User: The target is an HPt domain-containing protein from Pseudomonas.

Target sequence: MDAHVDKAVIAGLKDFMGDQYPVLLDAYLVDSDQRIALAEQAIAEHDMAALSLAIHSFKGSCGNIGALELARLCLELELAVDQQSQPMIDAVFTQIKTELAAVKSIFLLEIQASST

Starting binder sequence: MSEEELYELFVRLIPHVVRRFRRRRAERAAEEGEDEDEEEEEDEELRTFLRIADFFLILLRDGEFGPEAEELIEYLEEWIELARRVLRRLRRQ

Computed backbone of the complex, before any changes:
């Protein structure tokens, strides 16, 4: 059972990418850090347009890499922005950061395993 | 990830995708007949390509790269659309 990442998607990505699989995962991790930083800044500045833009991009990346719970949470954040609900924005963003930490742990292990 | 790193990764990926499509078409022509399991595997490979291609497209747009990235973006979009047409044909058979 995949709690954080879709193992069928990851297996397919690994088989397809071969030697480039760890590069793909690293690109996702770098992008995720940038998206989260932009979202944090947007929330602090109450810039909902910037928040929506950062999270929309991150939602796409999460879906493509098989991080389906993150993608779902990103959609919930977009909906919270549409509803102009600051408590929901804060709550869902906290969940996104928690879920990303779990996904990062999994991907870092995958990257190290591929470096042997 | 820098613009050059993304460009290099994409350039290396495309020939592999093309070889996989060519090999798959040659194998189907030689094998004669339809095999539902093989068609499902081809669908999954094509879906995997679409995930990777869309991911690269997002990264290229996120990075605000220069005019060189615009050509790469257009090229990648054409490959994505081709892959989608192929996938639709396979599902309709």
């Amino acid at each position: 059972m995949d709690a954080h990442v879709d193992k069928a998607v990851i297996a397919g990505l690994k088989d397809f990418m071969g030697d480039q699989y760890p590069v793909l995962l690293d690109a996702y991790l770098v992008d995720s850090d940038q998206r989260i930083a932009l979202a944090e800044q947007a929330i602090a500045e109450h810039d909902m347009a910037a928040l929506s833009l950062a999270i929309h991009s991150f939602k796409g990346s999460c879906g493509n890499i098989g991080a389906l719970e993150l993608a779902r949470l990103c959609l919930e954040l977009e909906l919270a922005v549409d509803q102009q609900s600051q408590p929901m924005i804060d709550a869902v963003f906290t969940q996104i950061k928690t879920e990303l930490a779990a996904v990062k742990s999994i991907f870092l292990l995958e990257i190290q395993a591929s470096s042997t | 990830m820098s613009e050059e790193e993304l460009y290099e990764l994409f350039v290396r990926l495309i020939p592999h995708v093309v070889r996989r499509f060519r090999r798959r078409r040659a194998e189907r022509a030689a094998e004669e007949g339809e095999d539902e399991d093989e068609e499902e595997e081809e669908d999954e490979e094509l879906r995997t390509f679409l995930r990777i291609a869309d991911f690269f497209l997002i990264l290229l747009r996120d990075g605000e790269f220069g005019p060189e990235a615009e050509e790469l973006i257009e090229y990648l979009e054409e490959w994505i659309e081709l892959a989608r047409r192929v996938l639709r044909r396979l599902r309709r058979q």

Advisor: All structures here, and all verdicts on whether binding rises, falls or holds, are computed rather than measured.

User: The first variant swaps binder Leu13 to Met and Phe49 to His. The old residues rest on target Met17 and Phe16, respectively. Claim: it is predicted to bind better than the starting design. Agree or disagree?

Advisor: Disagree; predicted binding is worse, and no reliable pose emerges. Polar histidine may be a poor partner for the target's Phe16 ring, but either swap could be responsible. The starting design remains the parent sequence.

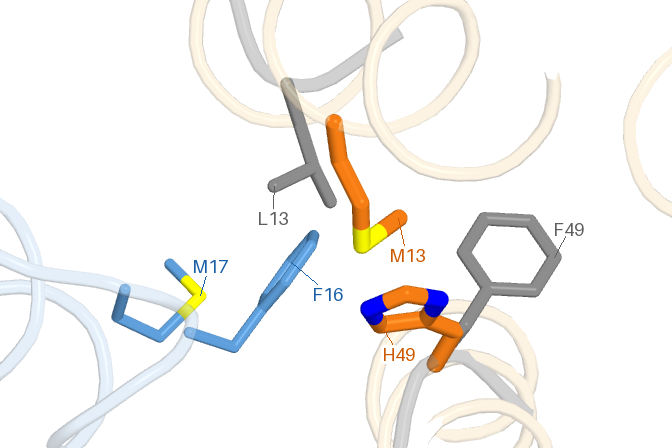
Binder Leu13 to Met and Phe49 to His near target Phe16 and Met17, with old side chains gray, new ones orange and target residues blue. Only one of the repeated predictions is pictured each time, with dashes for its possible hydrogen bonds; the description keeps to bonds found in a majority of the models.

User: Binder Phe55, on the second helix, lies against target Leu24, Ala27, Tyr28 and Ser61. Which direction does predicted binding move with Phe55 to Glu?

Advisor: Downward, with no dependable placement on the target. Putting a charge into this largely nonpolar patch probably costs more in lost hydration than it can recover.

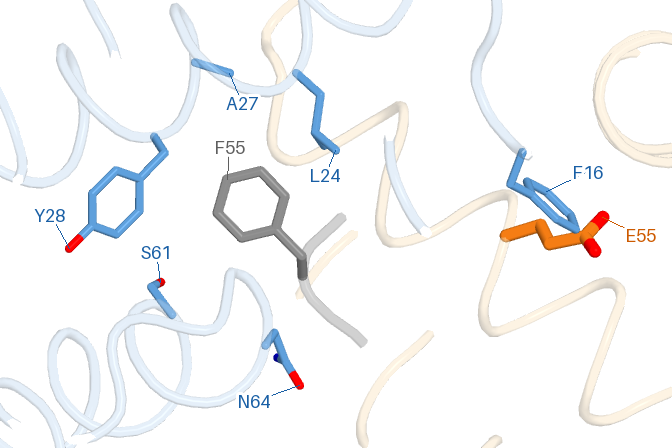
Overlay of binder Phe55 to Glu near target Leu24, Ala27, Tyr28 and Ser61.

User: Binder Arg51 touches target Val9. Say whether Arg51 to His raises predicted binding.

Advisor: It doesn't; it lowers it, and the modelled pose is uncertain. Arginine's long carbon stem can lie along a nonpolar neighbor, and a short histidine may lack that reach.

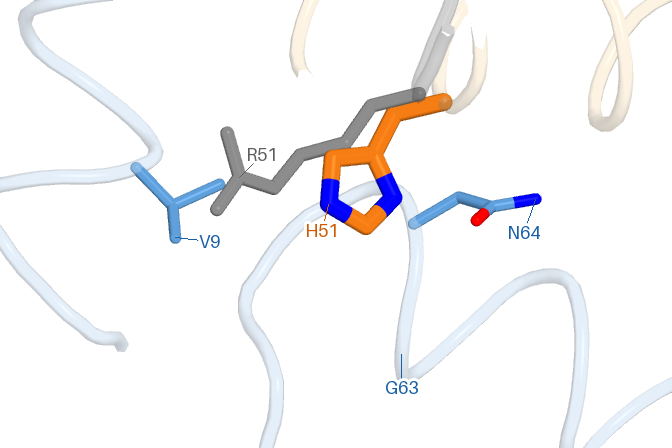
Binder Arg51 to His near target Val9, Gly63 and Asn64.

User: Binder Phe56 shares target Leu24 with Phe55. Explain briefly how Phe55 to His with Phe56 to Asn changes predicted binding.

Advisor: The pair erodes predicted binding and leaves no trustworthy pose. Both swaps make the surface facing target Leu24 more polar, which plausibly hurts, though their effects can't be separated.

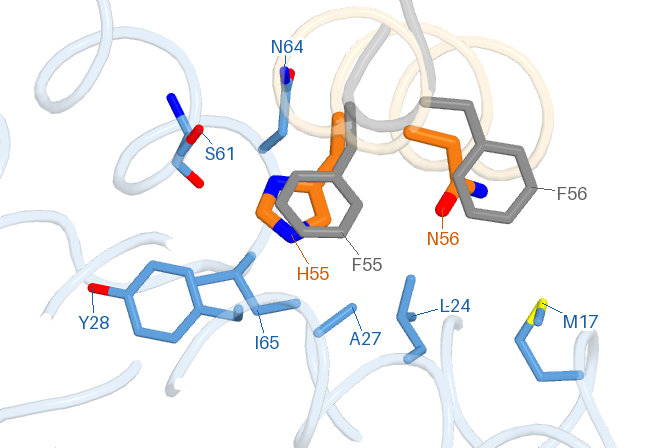
Overlay of binder Phe55 to His and Phe56 to Asn near target Leu24, Ala27 and Tyr28.

User: Binder Leu6, on the first helix, has no steady contact with the target. Would Leu6 to Gln be predicted to mature affinity?

Advisor: Yes, predicted affinity rises greatly, and this variant becomes the parent sequence. Gln6 hydrogen-bonds to target Gln34, as a leucine side chain cannot. Further along, binder Val17 meets target Met17, while binder Arg20 and Arg24 hydrogen-bond to the backbone of target Phe16 and Asp15, respectively. Binder Leu9 leaves target Gln20, and binder Asp62 no longer sits close to the like charge of target Asp31. The gain may therefore reflect a resettling of the whole binder as well as the new bond.

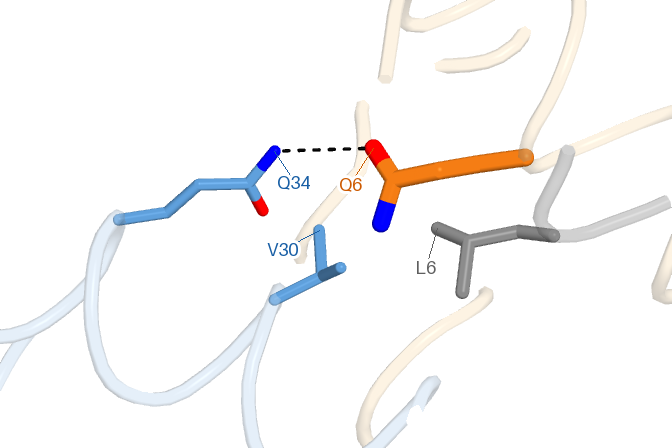
Overlay of binder Leu6 to Gln near target Val30 and Gln34.

User: Next come binder Arg20 to Trp and Phe49 to Met. Both old residues touch target Phe16, and Arg20 also bonds to its backbone. Claim: predicted binding beats the parent sequence. Agree or disagree?

Advisor: Disagree; it is predicted to bind much worse, with no convincing pose. Tryptophan's bulk or the loss of the Phe49 ring could disturb the fit around target Phe16.

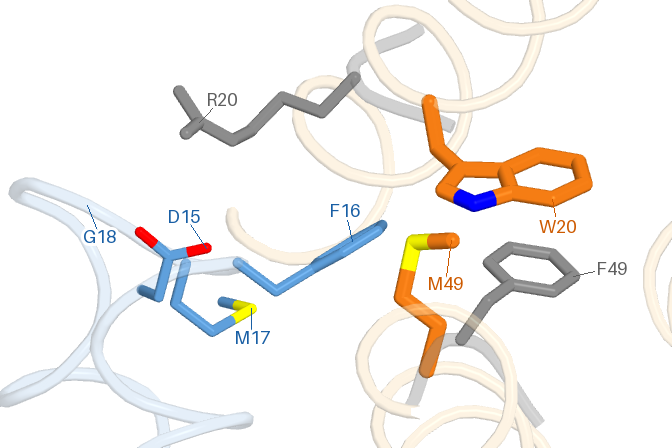
Overlay of binder Arg20 to Trp and Phe49 to Met near target Asp15, Phe16 and Met17.

User: Binder Phe55 still covers target Leu24, Ala27, Tyr28 and Ser61. Which way does predicted binding go with Phe55 to Asn?

Advisor: Sharply downward, and the binder has no reliable placement. Asparagine is neutral, so charge can't be the only problem at this position. A small polar group probably covers the patch poorly.

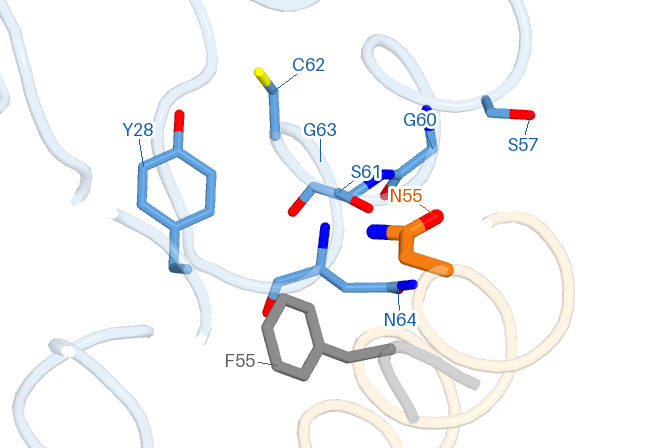
Overlay of binder Phe55 to Asn near target Tyr28, Ser61 and Asn64.

User: Binder Met1 now rests on target Val30, and Phe55 on its usual patch. Say whether Met1 to Leu with Phe55 to Arg raises predicted binding.

Advisor: It doesn't; predicted binding falls steeply, and the pose is unresolved. Leucine keeps the first position nonpolar, so I suspect the charge at 55, but this pair alone can't establish that.

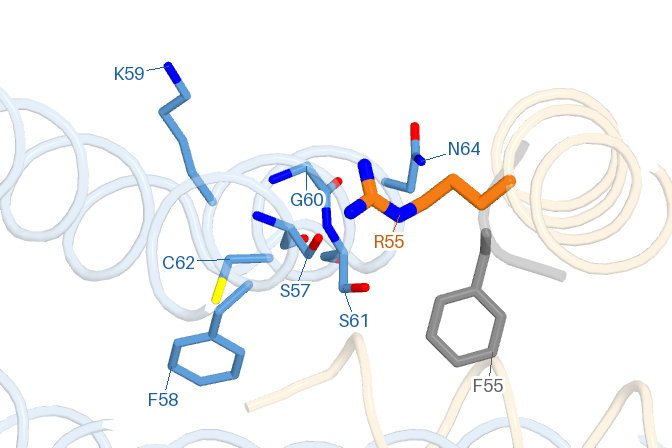
Overlay of binder Phe55 to Arg near target Gly60, Ser61 and Asn64.

User: Binder Arg20 touches target Phe16 and bonds to its backbone, while binder Arg51 lies on target Val9 and Asn64. How does Arg20 to Lys with Arg51 to Phe change predicted binding?

Advisor: It erodes predicted binding badly, leaving no credible pose. Lysine keeps the charge but changes the hydrogen-bonding geometry, and phenylalanine replaces a flexible chain with a rigid ring. Either could matter.

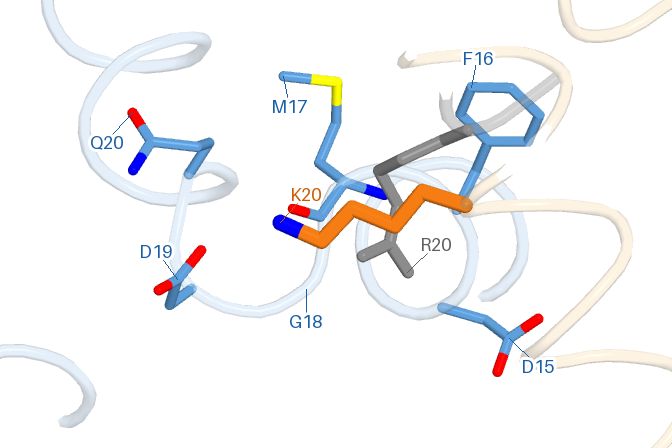
Overlay of binder Arg20 to Lys near target Asp15, Phe16 and Met17.

User: Binder Ile52 nestles against target Leu13, Phe16 and Met17, and binder Leu59 touches target Asp31. Would Ile52 to Asn with Leu59 to Trp be predicted to mature affinity?

Advisor: No, predicted affinity drops heavily, and no firm pose is found. Asparagine likely suits that hydrophobic cluster poorly, and tryptophan may crowd its neighbors. Neither is tried alone.

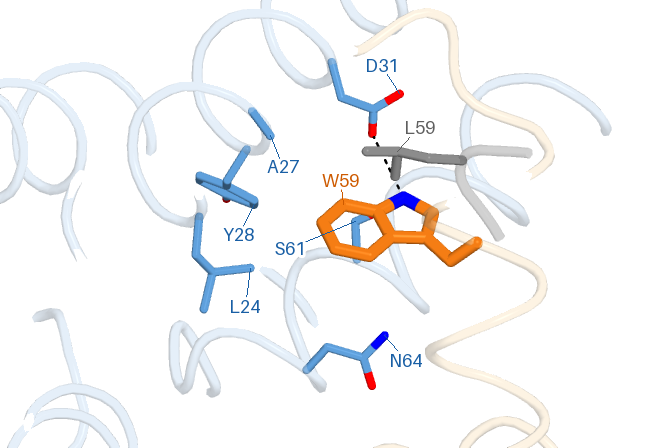
Binder Leu59 to Trp near target Ala27, Tyr28 and Asp31.

User: Now take binder Phe55 to Arg by itself, replacing the ring on target Leu24, Ala27, Tyr28 and Ser61. Claim: predicted binding improves. Agree or disagree?

Advisor: Disagree; predicted binding is far worse, again without a dependable pose. This swap is thus enough to do the damage without Met1 to Leu. The patch appears to reject either charge.

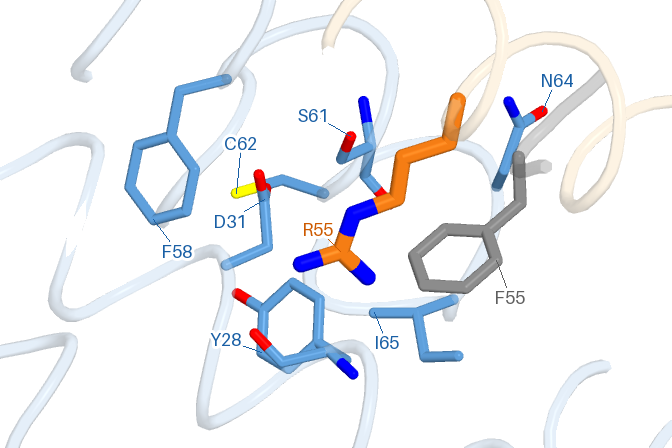
Overlay of binder Phe55 to Arg near target Tyr28, Asp31, Ser61 and Ile65.

User: Binder Phe21 only grazes target Phe16, while Phe55 sits in the patch around target Leu24. Which direction does predicted binding move with Phe21 to Tyr and Phe55 to Trp?

Advisor: Far downward, with the pose left in doubt. Tryptophan may be too large for the patch, although the added hydroxyl at 21 can't be ruled out.

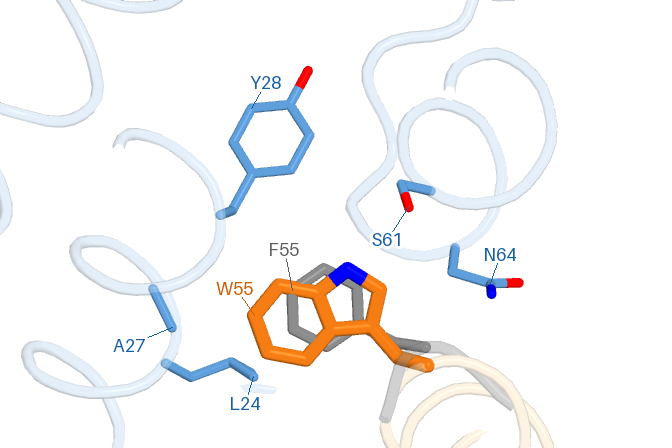
Binder Phe55 to Trp near target Leu24, Ala27, Tyr28 and Ser61.

User: Binder Asp54 touches and hydrogen-bonds to target Asn64, next to Phe55 and its patch. Say whether Asp54 to Asn with Phe55 to Ile raises predicted binding.

Advisor: It does raise predicted binding, and both swaps enter the parent sequence. Ile55 keeps target Leu24 and meets Asn64 and Ile65 in place of Ala27, Tyr28 and Ser61, while Asn54 only brushes Asn64. Binder Ile58 picks up target Ser61, and binder Leu59 picks up Ala27. The binder's Gln6 bond to target Gln34 disappears, and binder Asp62 is again near target Asp31. A compact hydrophobic side chain at 55 may let the helix seat better, but the credit belongs to the pair.

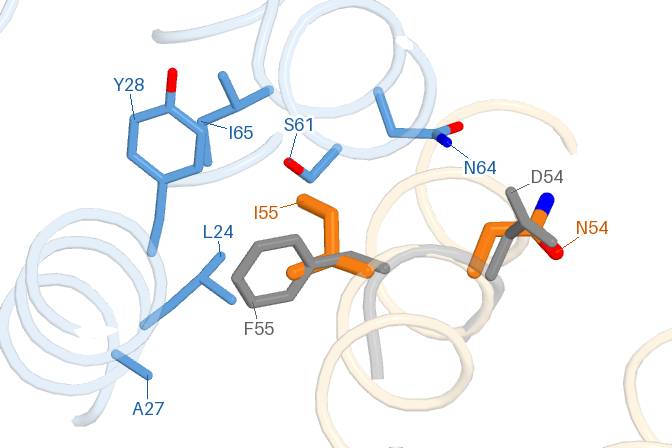
Binder Asp54 to Asn and Phe55 to Ile near target Leu24, Asn64 and Ile65.

User: Binder Asp62 forms a salt bridge with target Arg35 and a hydrogen bond with Ser57, close to the target's negative Asp31. Explain how Asp62 to Tyr changes predicted binding.

Advisor: It erodes predicted binding severely. Tyr62 lies against target Arg35, Leu53 and Ser57, but the salt bridge and hydrogen bond are gone. Binder Arg51 gains a bond to the target's Gly63 backbone, while binder Leu13 loses target Val23 and binder Arg24 loses its salt bridge to target Asp15. The new packing apparently can't replace the charge pairing.

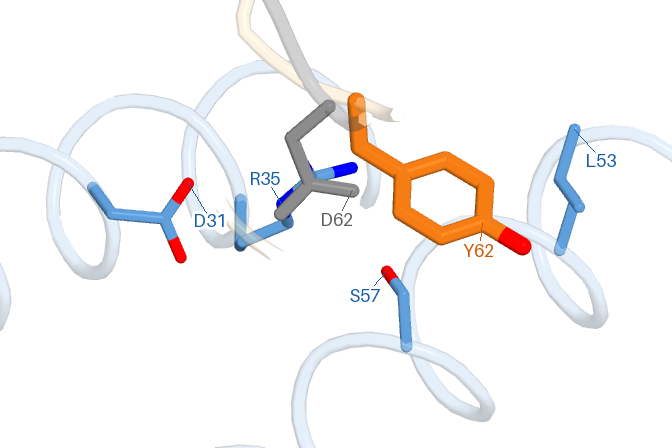
Binder Asp62 to Tyr near target Asp31, Arg35, Leu53 and Ser57.

User: Binder Leu13 now contacts target Gln20 and Val23, and binder Arg51 contacts target Val9 and Asn64. Would Leu13 to Ala with Arg51 to Leu be predicted to mature affinity?

Advisor: No, predicted affinity is much lower. Ala13 keeps only target Gln20, and Leu51 only Asn64. Binder Leu9 also loses target Val23, and binder Thr48 loses target Gly12. Both replacements are shorter, so thinner packing is a likely cause, with their shares unknown.

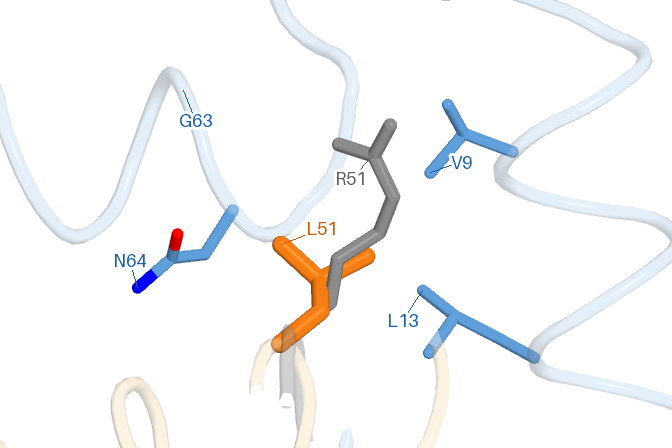
Binder Arg51 to Leu near target Val9, Leu13 and Asn64.

User: Binder Leu9 leans on target Val23, and binder Phe21 skims target Phe16. Claim: Leu9 to Tyr with Phe21 to Tyr is predicted to bind better. Agree or disagree?

Advisor: Disagree; predicted binding is worse. Tyr9 still touches target Val23, and Tyr21 makes fuller contact with target Phe16, so the contacts don't explain the decline.

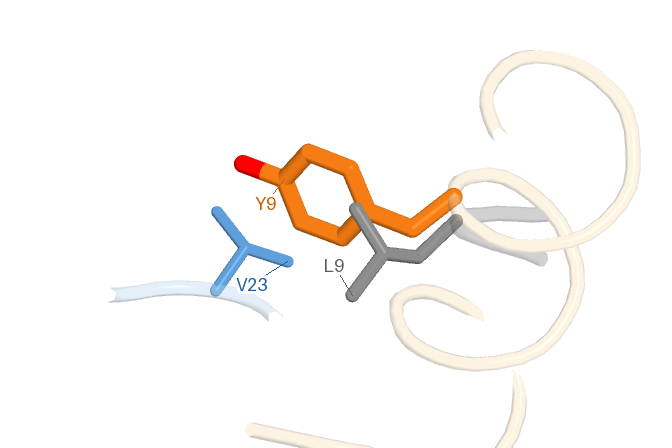
Binder Leu9 to Tyr beside target Val23.

User: Back to binder Asp62, which pairs with target Arg35 and Ser57 near Asp31. Where does predicted binding go with Asp62 to Ser?

Advisor: Steeply downward. Ser62 keeps the hydrogen bond to target Ser57 but loses Arg35, and binder Thr48 slips off target Gly12. Tyrosine and serine both remove the like charge and both fare poorly, suggesting that the salt bridge outweighs the repulsion.

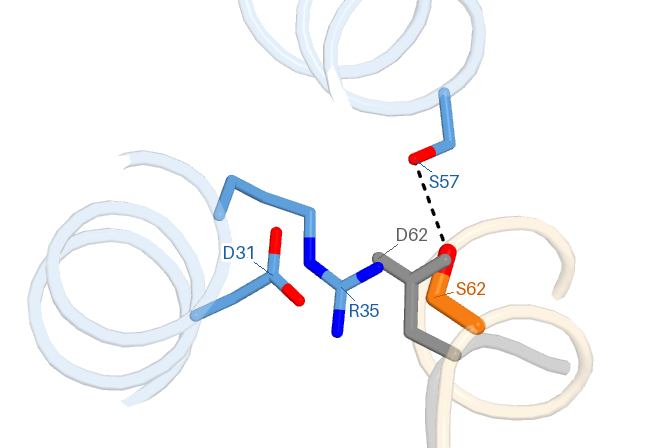
Binder Asp62 to Ser near target Asp31, Arg35 and Ser57.

User: Binder His16 just reaches target Gln20, and binder Asp43 has no lasting target contact. Say whether His16 to Phe with Asp43 to Ile raises predicted binding.

Advisor: It does, and with that predicted gain this becomes the parent sequence. The binder's new Phe16 settles on target Met17 and Gln20, and binder Arg12 gains a hydrogen bond to that glutamine. A nonpolar ring against methionine is a plausible benefit. Ile43 still makes no steady contact, but it could act indirectly.

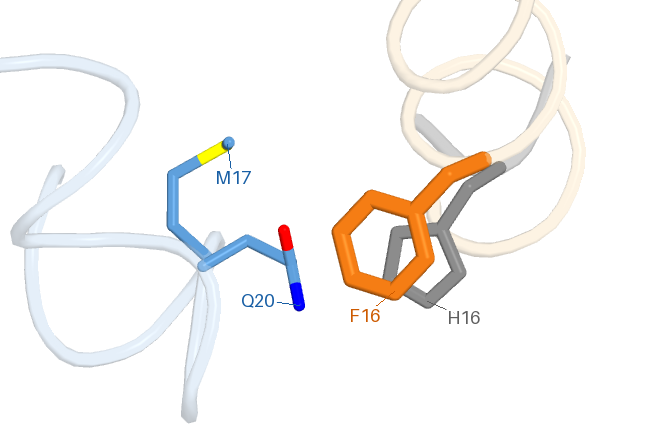
Binder His16 to Phe near target Met17 and Gln20.

User: Binder Arg20 rests on target Phe16 and bonds to its backbone. Explain how Arg20 to Glu changes predicted binding.

Advisor: It leaves predicted binding about as is, so the parent sequence keeps arginine. Glu20 loses the hydrogen bond but still touches target Phe16. That bond and the positive charge seem dispensable here, which cautions against blaming their loss for the earlier paired swaps at 20.

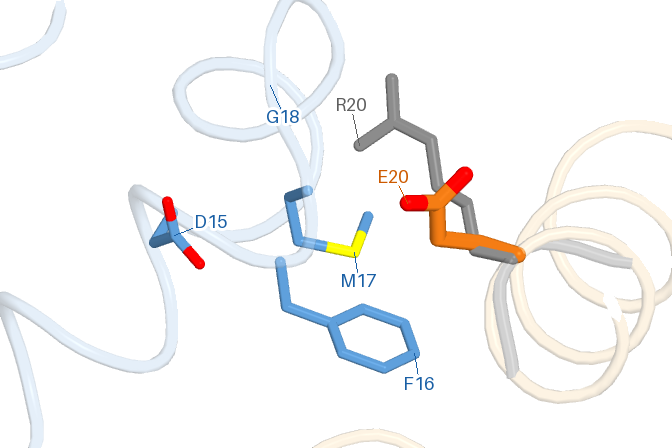
Binder Arg20 to Glu near target Asp15, Phe16 and Met17.

User: Which design is best overall, and what does this target want from a binder?

Advisor: The best carries Leu6 to Gln, His16 to Phe, Asp43 to Ile, Asp54 to Asn and Phe55 to Ile. It is predicted to bind far better than the start, with a confidently modelled interface.

Final sequence: MSEEEQYELFVRLIPFVVRRFRRRRAERAAEEGEDEDEEEEEIEELRTFLRIANIFLILLRDGEFGPEAEELIEYLEEWIELARRVLRRLRRQ

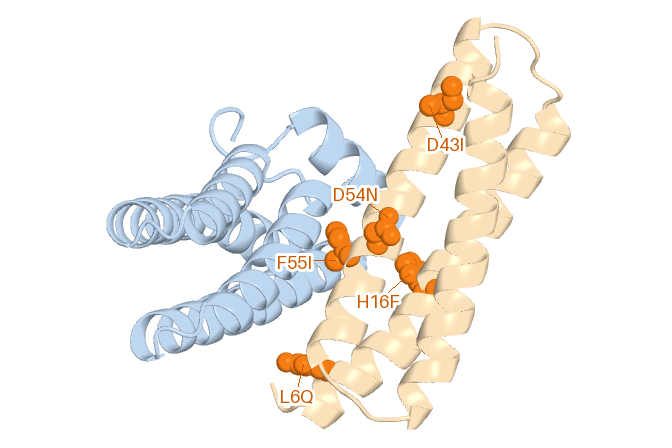
The whole final complex, with the target pale blue, the binder pale orange and side chains that differ from the start as orange spheres.

The predictions favor hydrophobic coverage from two helices. Binder Phe16, Val17, Phe49 and Ile52 gather around the target's Phe16 and Met17, binder Leu9 and Leu13 cover target Val23, and binder Ile55 and Phe56 cover target Leu24. Position 55 does best with compact isoleucine, tried only alongside Asn54.

Around that core, they favor Asp62 opposite target Arg35 and a long arginine at 51 reaching target Val9 and Asn64. Binder Arg24 pairs with target Asp15, and position 20 accepts arginine or glutamate. Glutamine is favored over leucine at 6, although its hydrogen bond doesn't persist.

They argue against polar or charged side chains at 55, shortening Arg51 and giving up the salt bridge at 62. On the weaker evidence of paired swaps, they also disfavor polar residues at 49, 52 and 56, alanine at 13, tyrosine at 9 or 21, and tryptophan at 20, 55 or 59.